# Shaping a minibinder for a Bacteroidota rhodanese domain

The site on this rhodanese domain-containing protein from Bacteroidota is mostly helical, and it mixes leucine and isoleucine with threonines, glutamines and arginines. The chemical problem for a 64-residue minibinder is to cover the nonpolar surface while accommodating the polar and charged groups beside it. All structures and binding effects here are computed, not measured, and may be mistaken.

Target: MNHNPSHHSNSPDITAAELHERLKAGEKLSIIDVREPIEFHTHNVGGENIPLGKLTQEPDELPFDEGEEIILICQAGLRSRTAQQILQQNGYTHTRNLKGGLLALRRLGG

Starting binder: SFINEEGLSPEEKELLREIETLIMKLPEHPDIIKVALMLLKKAKPKDLLKTFKFVLKILKNAIN

Predicted complex (target, then binder):
């Protein structure tokens, strides 16, 4: 039996260091970027772009399973924390907010 | 406004006033204020107390 090293915590936060390592390893991740489209198209790390307002209006129409690890991203981590609260209210039990947002991730990717 | 509070319970009135106070403290977070207002607009009368509590949680998180 081969060991699968996906021992990710059910922690409500994901650090930039953890996300950086998982992206570098080519792991397929379920990511929601809650920034506005202009922000997303300027720079992103993949995933679905679902702006916070749309997510608030239609929180149950996501292309992800409710038990799936969903990583929430915005620029600094505040908008995505709000998105996390909305998704948790709507049955998404394994949401994780990128602590410090894309700003924190960018500082690592040097 | 005082007028629209006549249909609320005493607890709901207190929570609404707290929501209004916190919104005044968040002028630099328009996206989160918009979320709060959308949630309040969506709420059905039977869910008002639950919604006020959830909106407060969102606003308090945004301040600190």
């Amino acid at each position: 039996m081969n060991h699968n090293p996906s021992h990710h915590s059910n922690s409500p936060d994901i650090t930039a260091a953890e996300l950086h390592e998982r992206l570098k390893a080519g792991e397929k991740l379920s990511i929601i970027d809650v920034r506005e489209p202009i922000e997303f198209h300027t720079h992103n790390v993949g995933g679905e772009n679902i702006p916070l307002g749309k997510l608030t209006q239609e929180p149950d129409e996501l292309p992800f399973d409710e038990g799936e690890e969903i990583i929430l991203i915005c620029q600094a981590g505040l908008r995505s924390r709000t998105a996390q609260q909305i998704l948790q209210q709507n049955g998404y039990t394994h949401t994780r907010n990128l602590k410090g947002g894309l700003l924190a991730l960018r500082r690592l990717g040097g | 406004s005082f007028i629209n509070e006549e249909g609320l319970s005493p607890e709901e009135k207190e929570l609404l006033r707290e929501i209004e106070t916190l919104i005044m403290k968040l002028p630099e977070h328009p996206d989160i204020i918009k979320v709060a207002l959308m949630l309040l607009k969506k709420a059905k009368p039977k869910d008002l107390l639950k919604t006020f509590k959830f909106v407060l949680k969102i606003l308090k998180n945004a301040i600190n």

The starting binder is the first running best, and it has no reliable bound pose. Every replacement is made in the binder, on the running best.

## D31A

In this design, D31A is predicted to make the binder less sticky toward the target. It removes a negative charge from helix 2, but neither version docks convincingly, so no contact explains the decline. D31 stays.

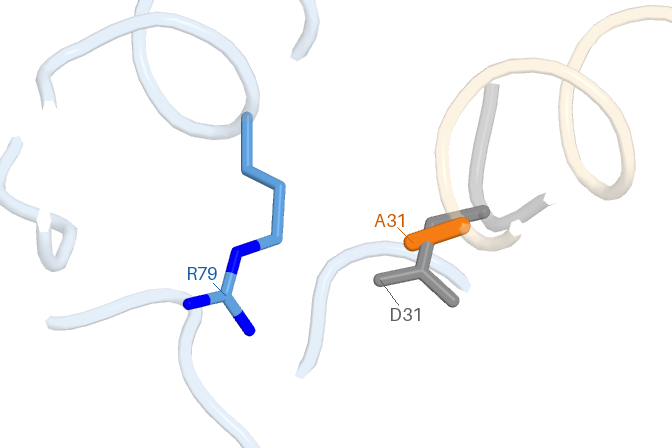
D31A near target R79, with the old side chain gray, the new one orange and target residues blue. Dashes in these pictures mark polar contacts in a single prediction; the discussion ignores those that don't recur across predictions.

## V35A

Modelling V35A suggests better binding. A defined pose appears, with A35 on helix 2 resting against target L52 and T56. The smaller side chain may let the helix approach more closely. This becomes the running best.

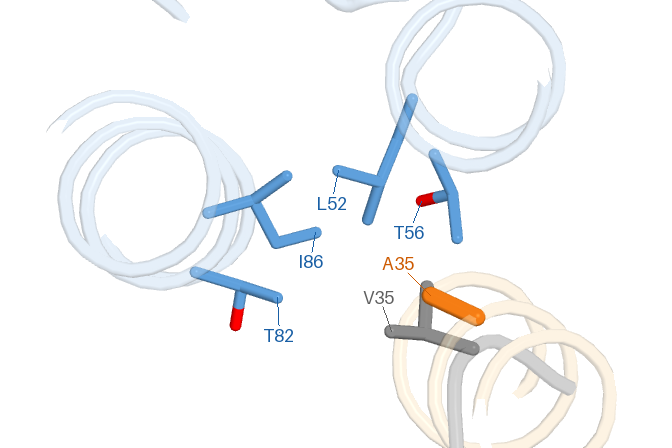
V35A with target L52, T56, T82 and I86.

## L39F+F54L

L39F+F54L renders the binder far less potent at binding, by prediction. Beforehand, binder L39 lies against target T56, and F54 on helix 3 covers target Q85, I86 and Q89. Enlarging one side chain while shrinking the other leaves no dependable pose, and the pair is discarded.

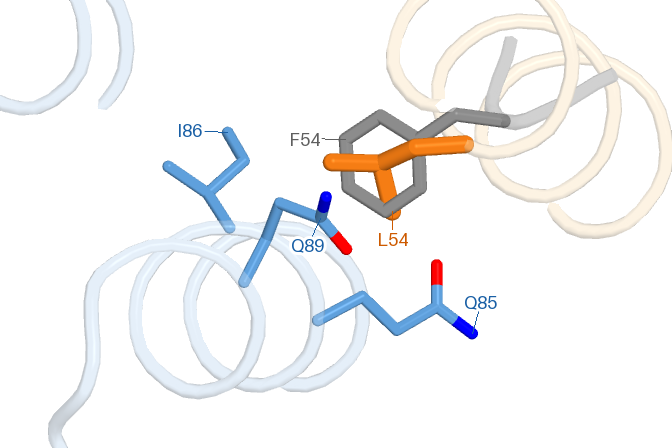
F54L with target Q85, I86 and Q89.

## D31H+F54Y

Where D31H+F54Y is made, computed affinity falls sharply. Binder D31 forms a salt bridge with target R79, though it also sits near the like charges of target E36 and E39. Histidine gives up that negative charge, while tyrosine adds a hydroxyl to the ring at 54. The pose becomes uncertain, and neither replacement is kept.

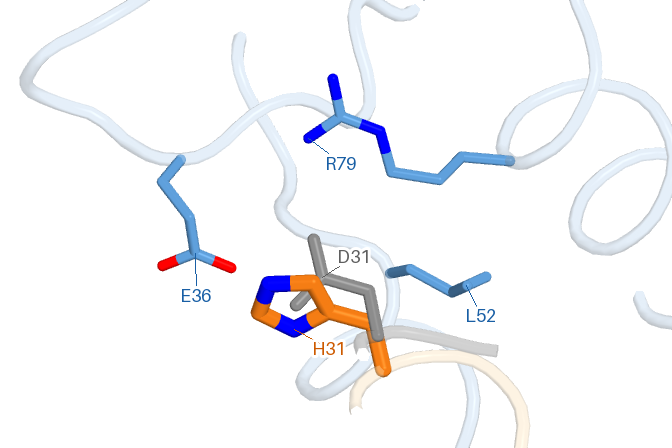
D31H with target E36, L52 and R79.

## D31E+A35T

In the model, D31E+A35T leaves the binder less sticky, with no settled pose. Glutamate keeps the charge but lengthens the side chain facing target R79. Threonine restores a valine-like branch beside target L52 and T56, so crowding is plausible, though either change could be responsible. The running best stands.

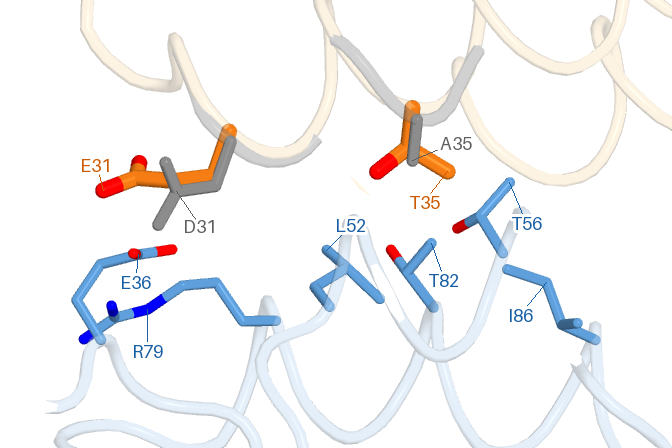
D31E+A35T with target E36, L52, T56, R79, T82 and I86.

## K57N

The calculation for K57N suggests better binding. Both lysine and asparagine at this helix 3 position only graze target Q85, but binder L39 gains contact with target I86. The benefit may therefore be indirect, through a small shift in seating. N57 carries forward.

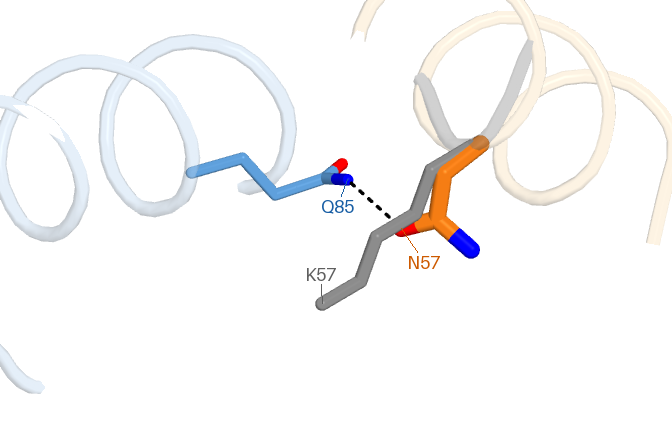
K57N with target Q85.

## H29T

H29T is predicted to render the binder much less potent at binding. Binder H29 lies in a loop and just brushes target L78, yet with threonine no trustworthy pose remains. So light a contact does not explain the loss; histidine may help shape the loop. H29 stays.

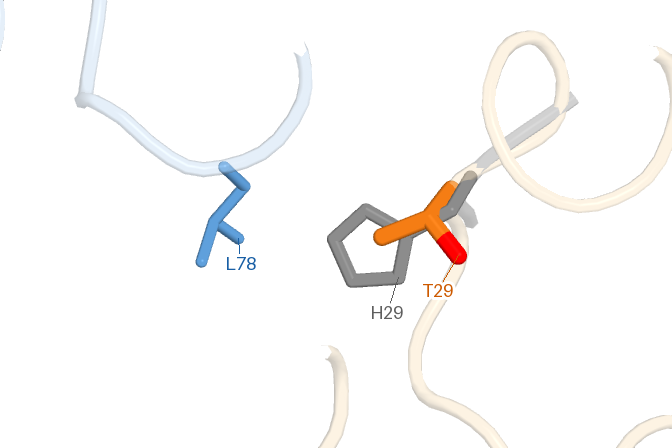
H29T with target L78.

## I58A+N61D

With I58A+N61D, expected affinity drops steeply and the pose is unresolved. On helix 3, binder I58 packs against target T82 and Q85, while N61 makes a backbone hydrogen bond with target R81 and another bond to Q85. The pair removes nonpolar bulk and turns an amide into a charge, with effects that cannot be separated. Both are dropped.

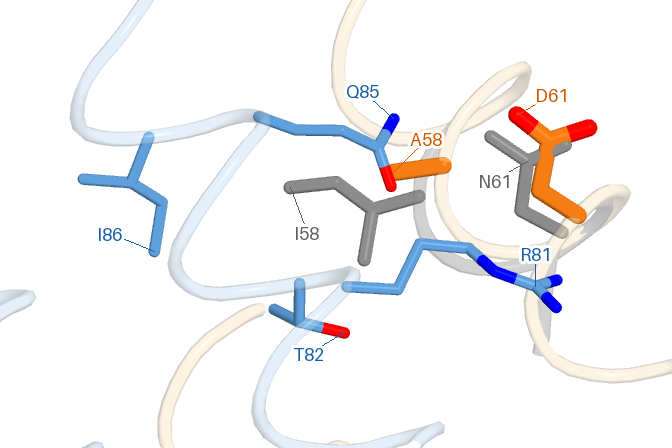
I58A+N61D laid onto the earlier design's pose, with target R81, T82, Q85 and I86.

## D31L+F54A

In this design, D31L+F54A makes the binder far less sticky in the model. Leucine cannot form the salt bridge to target R79, and alanine offers little of the surface that F54 spreads over target Q85, I86 and Q89. No clear pose survives, and the running best is unchanged.

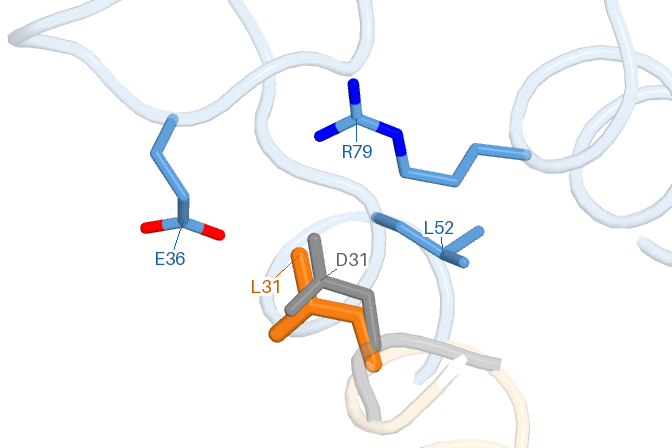
D31L laid onto the earlier design's pose, with target E36, L52 and R79.

## M38Q+F54L

Modelling M38Q+F54L suggests poorer binding. On helix 2, M38 packs against target G53 and Q57, whereas Q38 hydrogen-bonds to target T56. L54 keeps target Q85 and Q89 but misses I86.

Binder K50 gains target Q89, while binder I32 leaves target R79 and A35 leaves target T56. The new hydrogen bond, and relief of binder D31's closeness to target E36, apparently do not repay the lost packing. The pair is set aside.

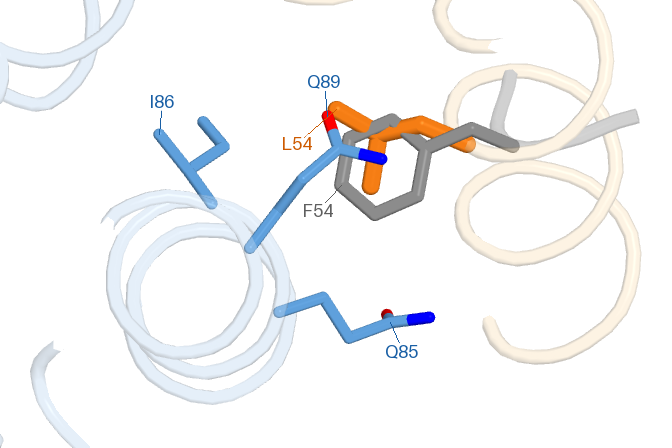
F54L with target Q85, I86 and Q89.

## D31A+L56I

D31A+L56I renders the binder more potent at binding, as computed. A31 still packs on target R79, giving up the salt bridge but also the nearby repulsion from target E36 and E39. Binder position 56, on helix 3, makes no lasting target contact with either side chain.

Shedding the charge may be a good trade in this pose. However, D31A alone was unfavorable in the starting binder, and L56I could contribute through the fold. Both carry forward.

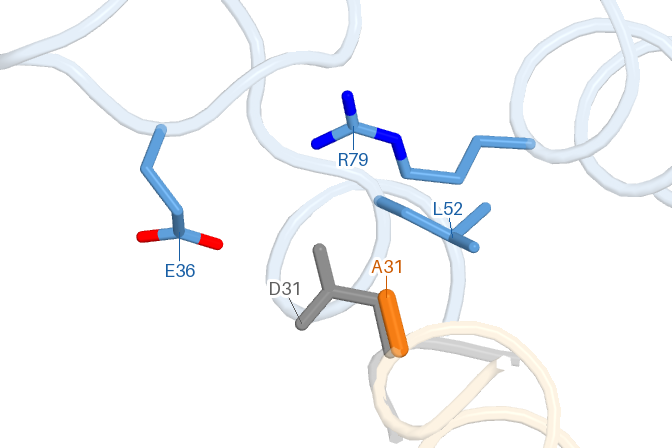
D31A with target E36, L52 and R79.

## M38I

Where M38I is made, predicted affinity climbs. Isoleucine keeps methionine's contacts with target G53 and Q57 and adds T56, although binder L39 loses target I86. A compact, branched side chain may fit the surface left open by the glycine more snugly. This is the new running best.

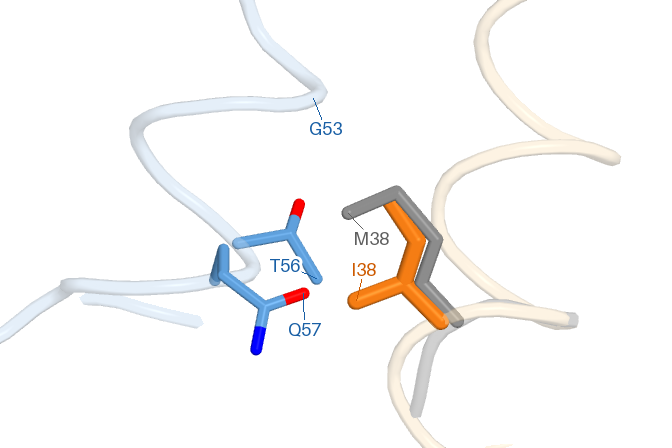
M38I with target G53, T56 and Q57.

## K53N+N61T

In the model, K53N+N61T makes the binder stickier. Binder position 53, on helix 3, has no persistent target contact before or after. T61 packs against target R81, replacing N61's hydrogen bonds with R81 and Q85 and its packing on Q85. Those bonds appear dispensable, but neither replacement can be credited alone. Both are kept.

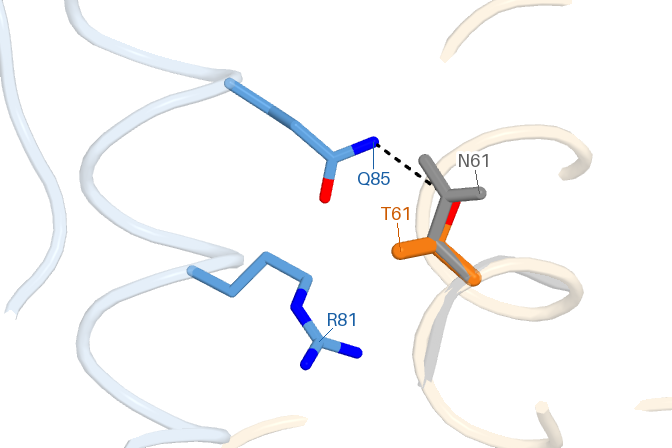
N61T with target R81 and Q85.

## I58K

The calculation for I58K suggests far poorer binding, with no credible pose. Lysine puts a positive charge where isoleucine packs against target T82 and Q85, near target R81. Lost packing and the cost of burying a charge are likely causes. I58 stays.

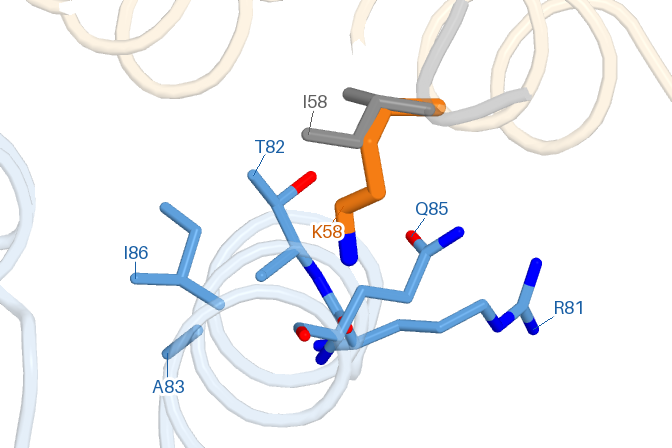
I58K laid onto the earlier design's pose, with target R81, T82, A83, Q85 and I86.

## F54V+T61I

F54V+T61I is expected to render the binder far less potent at binding. V54 reaches only target Q89, losing Q85 and I86. I61 still packs on target R81, and binder L39 regains target I86. The contacts point toward valine being too small, though T61I may share the blame. Neither is kept.

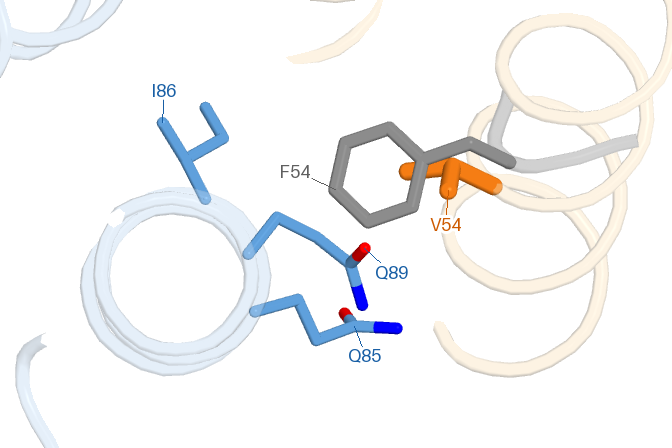
F54V with target Q85, I86 and Q89.

## F54L

Where F54L is made alone, predicted affinity is roughly preserved. Leucine keeps target Q85 and Q89 but loses I86. Other binder residues seem to compensate: L39 reaches target I86, K50 meets target Q89, and N57 gains a backbone hydrogen bond with target Q85.

This casts suspicion on L39F and M38Q in the earlier pairs, although their backgrounds differ. With no clear gain, F54 stays.

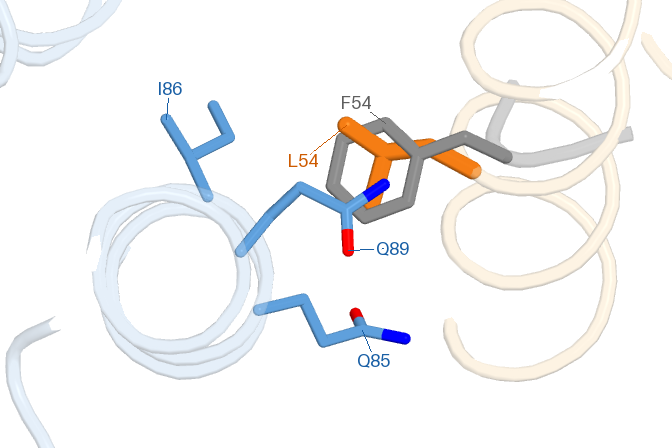
F54L with target Q85, I86 and Q89.

## What the target wants

The overall best design carries D31A+V35A+M38I+K53N+L56I+K57N+N61T. It is predicted to bind far better than the starting binder, through a confidently modelled interface.

Final binder: SFINEEGLSPEEKELLREIETLIMKLPEHPAIIKAALILLKKAKPKDLLKTFNFVINILKTAIN

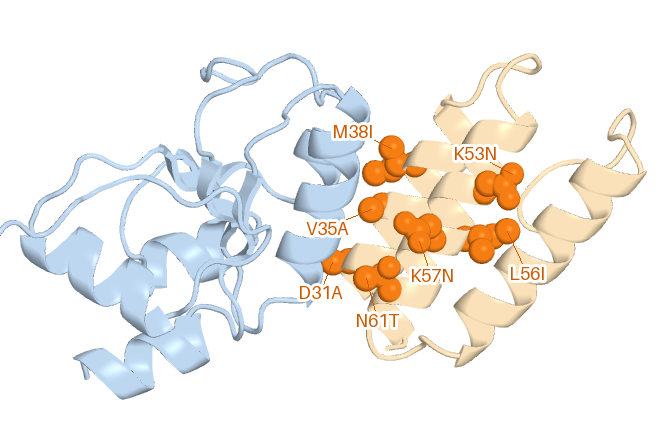
The final complex, with the target pale blue, the binder pale orange and side chains that differ from the start as orange spheres.

On binder helix 2, the predictions favor a small alanine at 35 against target L52 and T56, and isoleucine at 38 over target G53, T56 and Q57. Binder A31 and I32 meet target R79, with I32 also covering L78. Binder L39 rests on target T56, and K42 hydrogen-bonds to the backbone of target T56 and Q57. I32 and K42 are never varied, so their importance is untested.

On helix 3, the predictions favor a sizeable nonpolar residue at 54, phenylalanine or leucine, over target Q85 and Q89. They also favor isoleucine at 58 against target T82 and Q85, and asparagine over lysine at 57. Threonine at 61 suits target R81, though it is tested only in a pair.

The clearest things to avoid in the binder are valine at 35, lysine at 58 and threonine in place of loop residue H29. Small side chains at 54, phenylalanine at 39 and glutamine at 38 look unfavorable only on evidence from pairs. Overall, the modelled interface rewards close nonpolar packing more consistently than added polar bonds.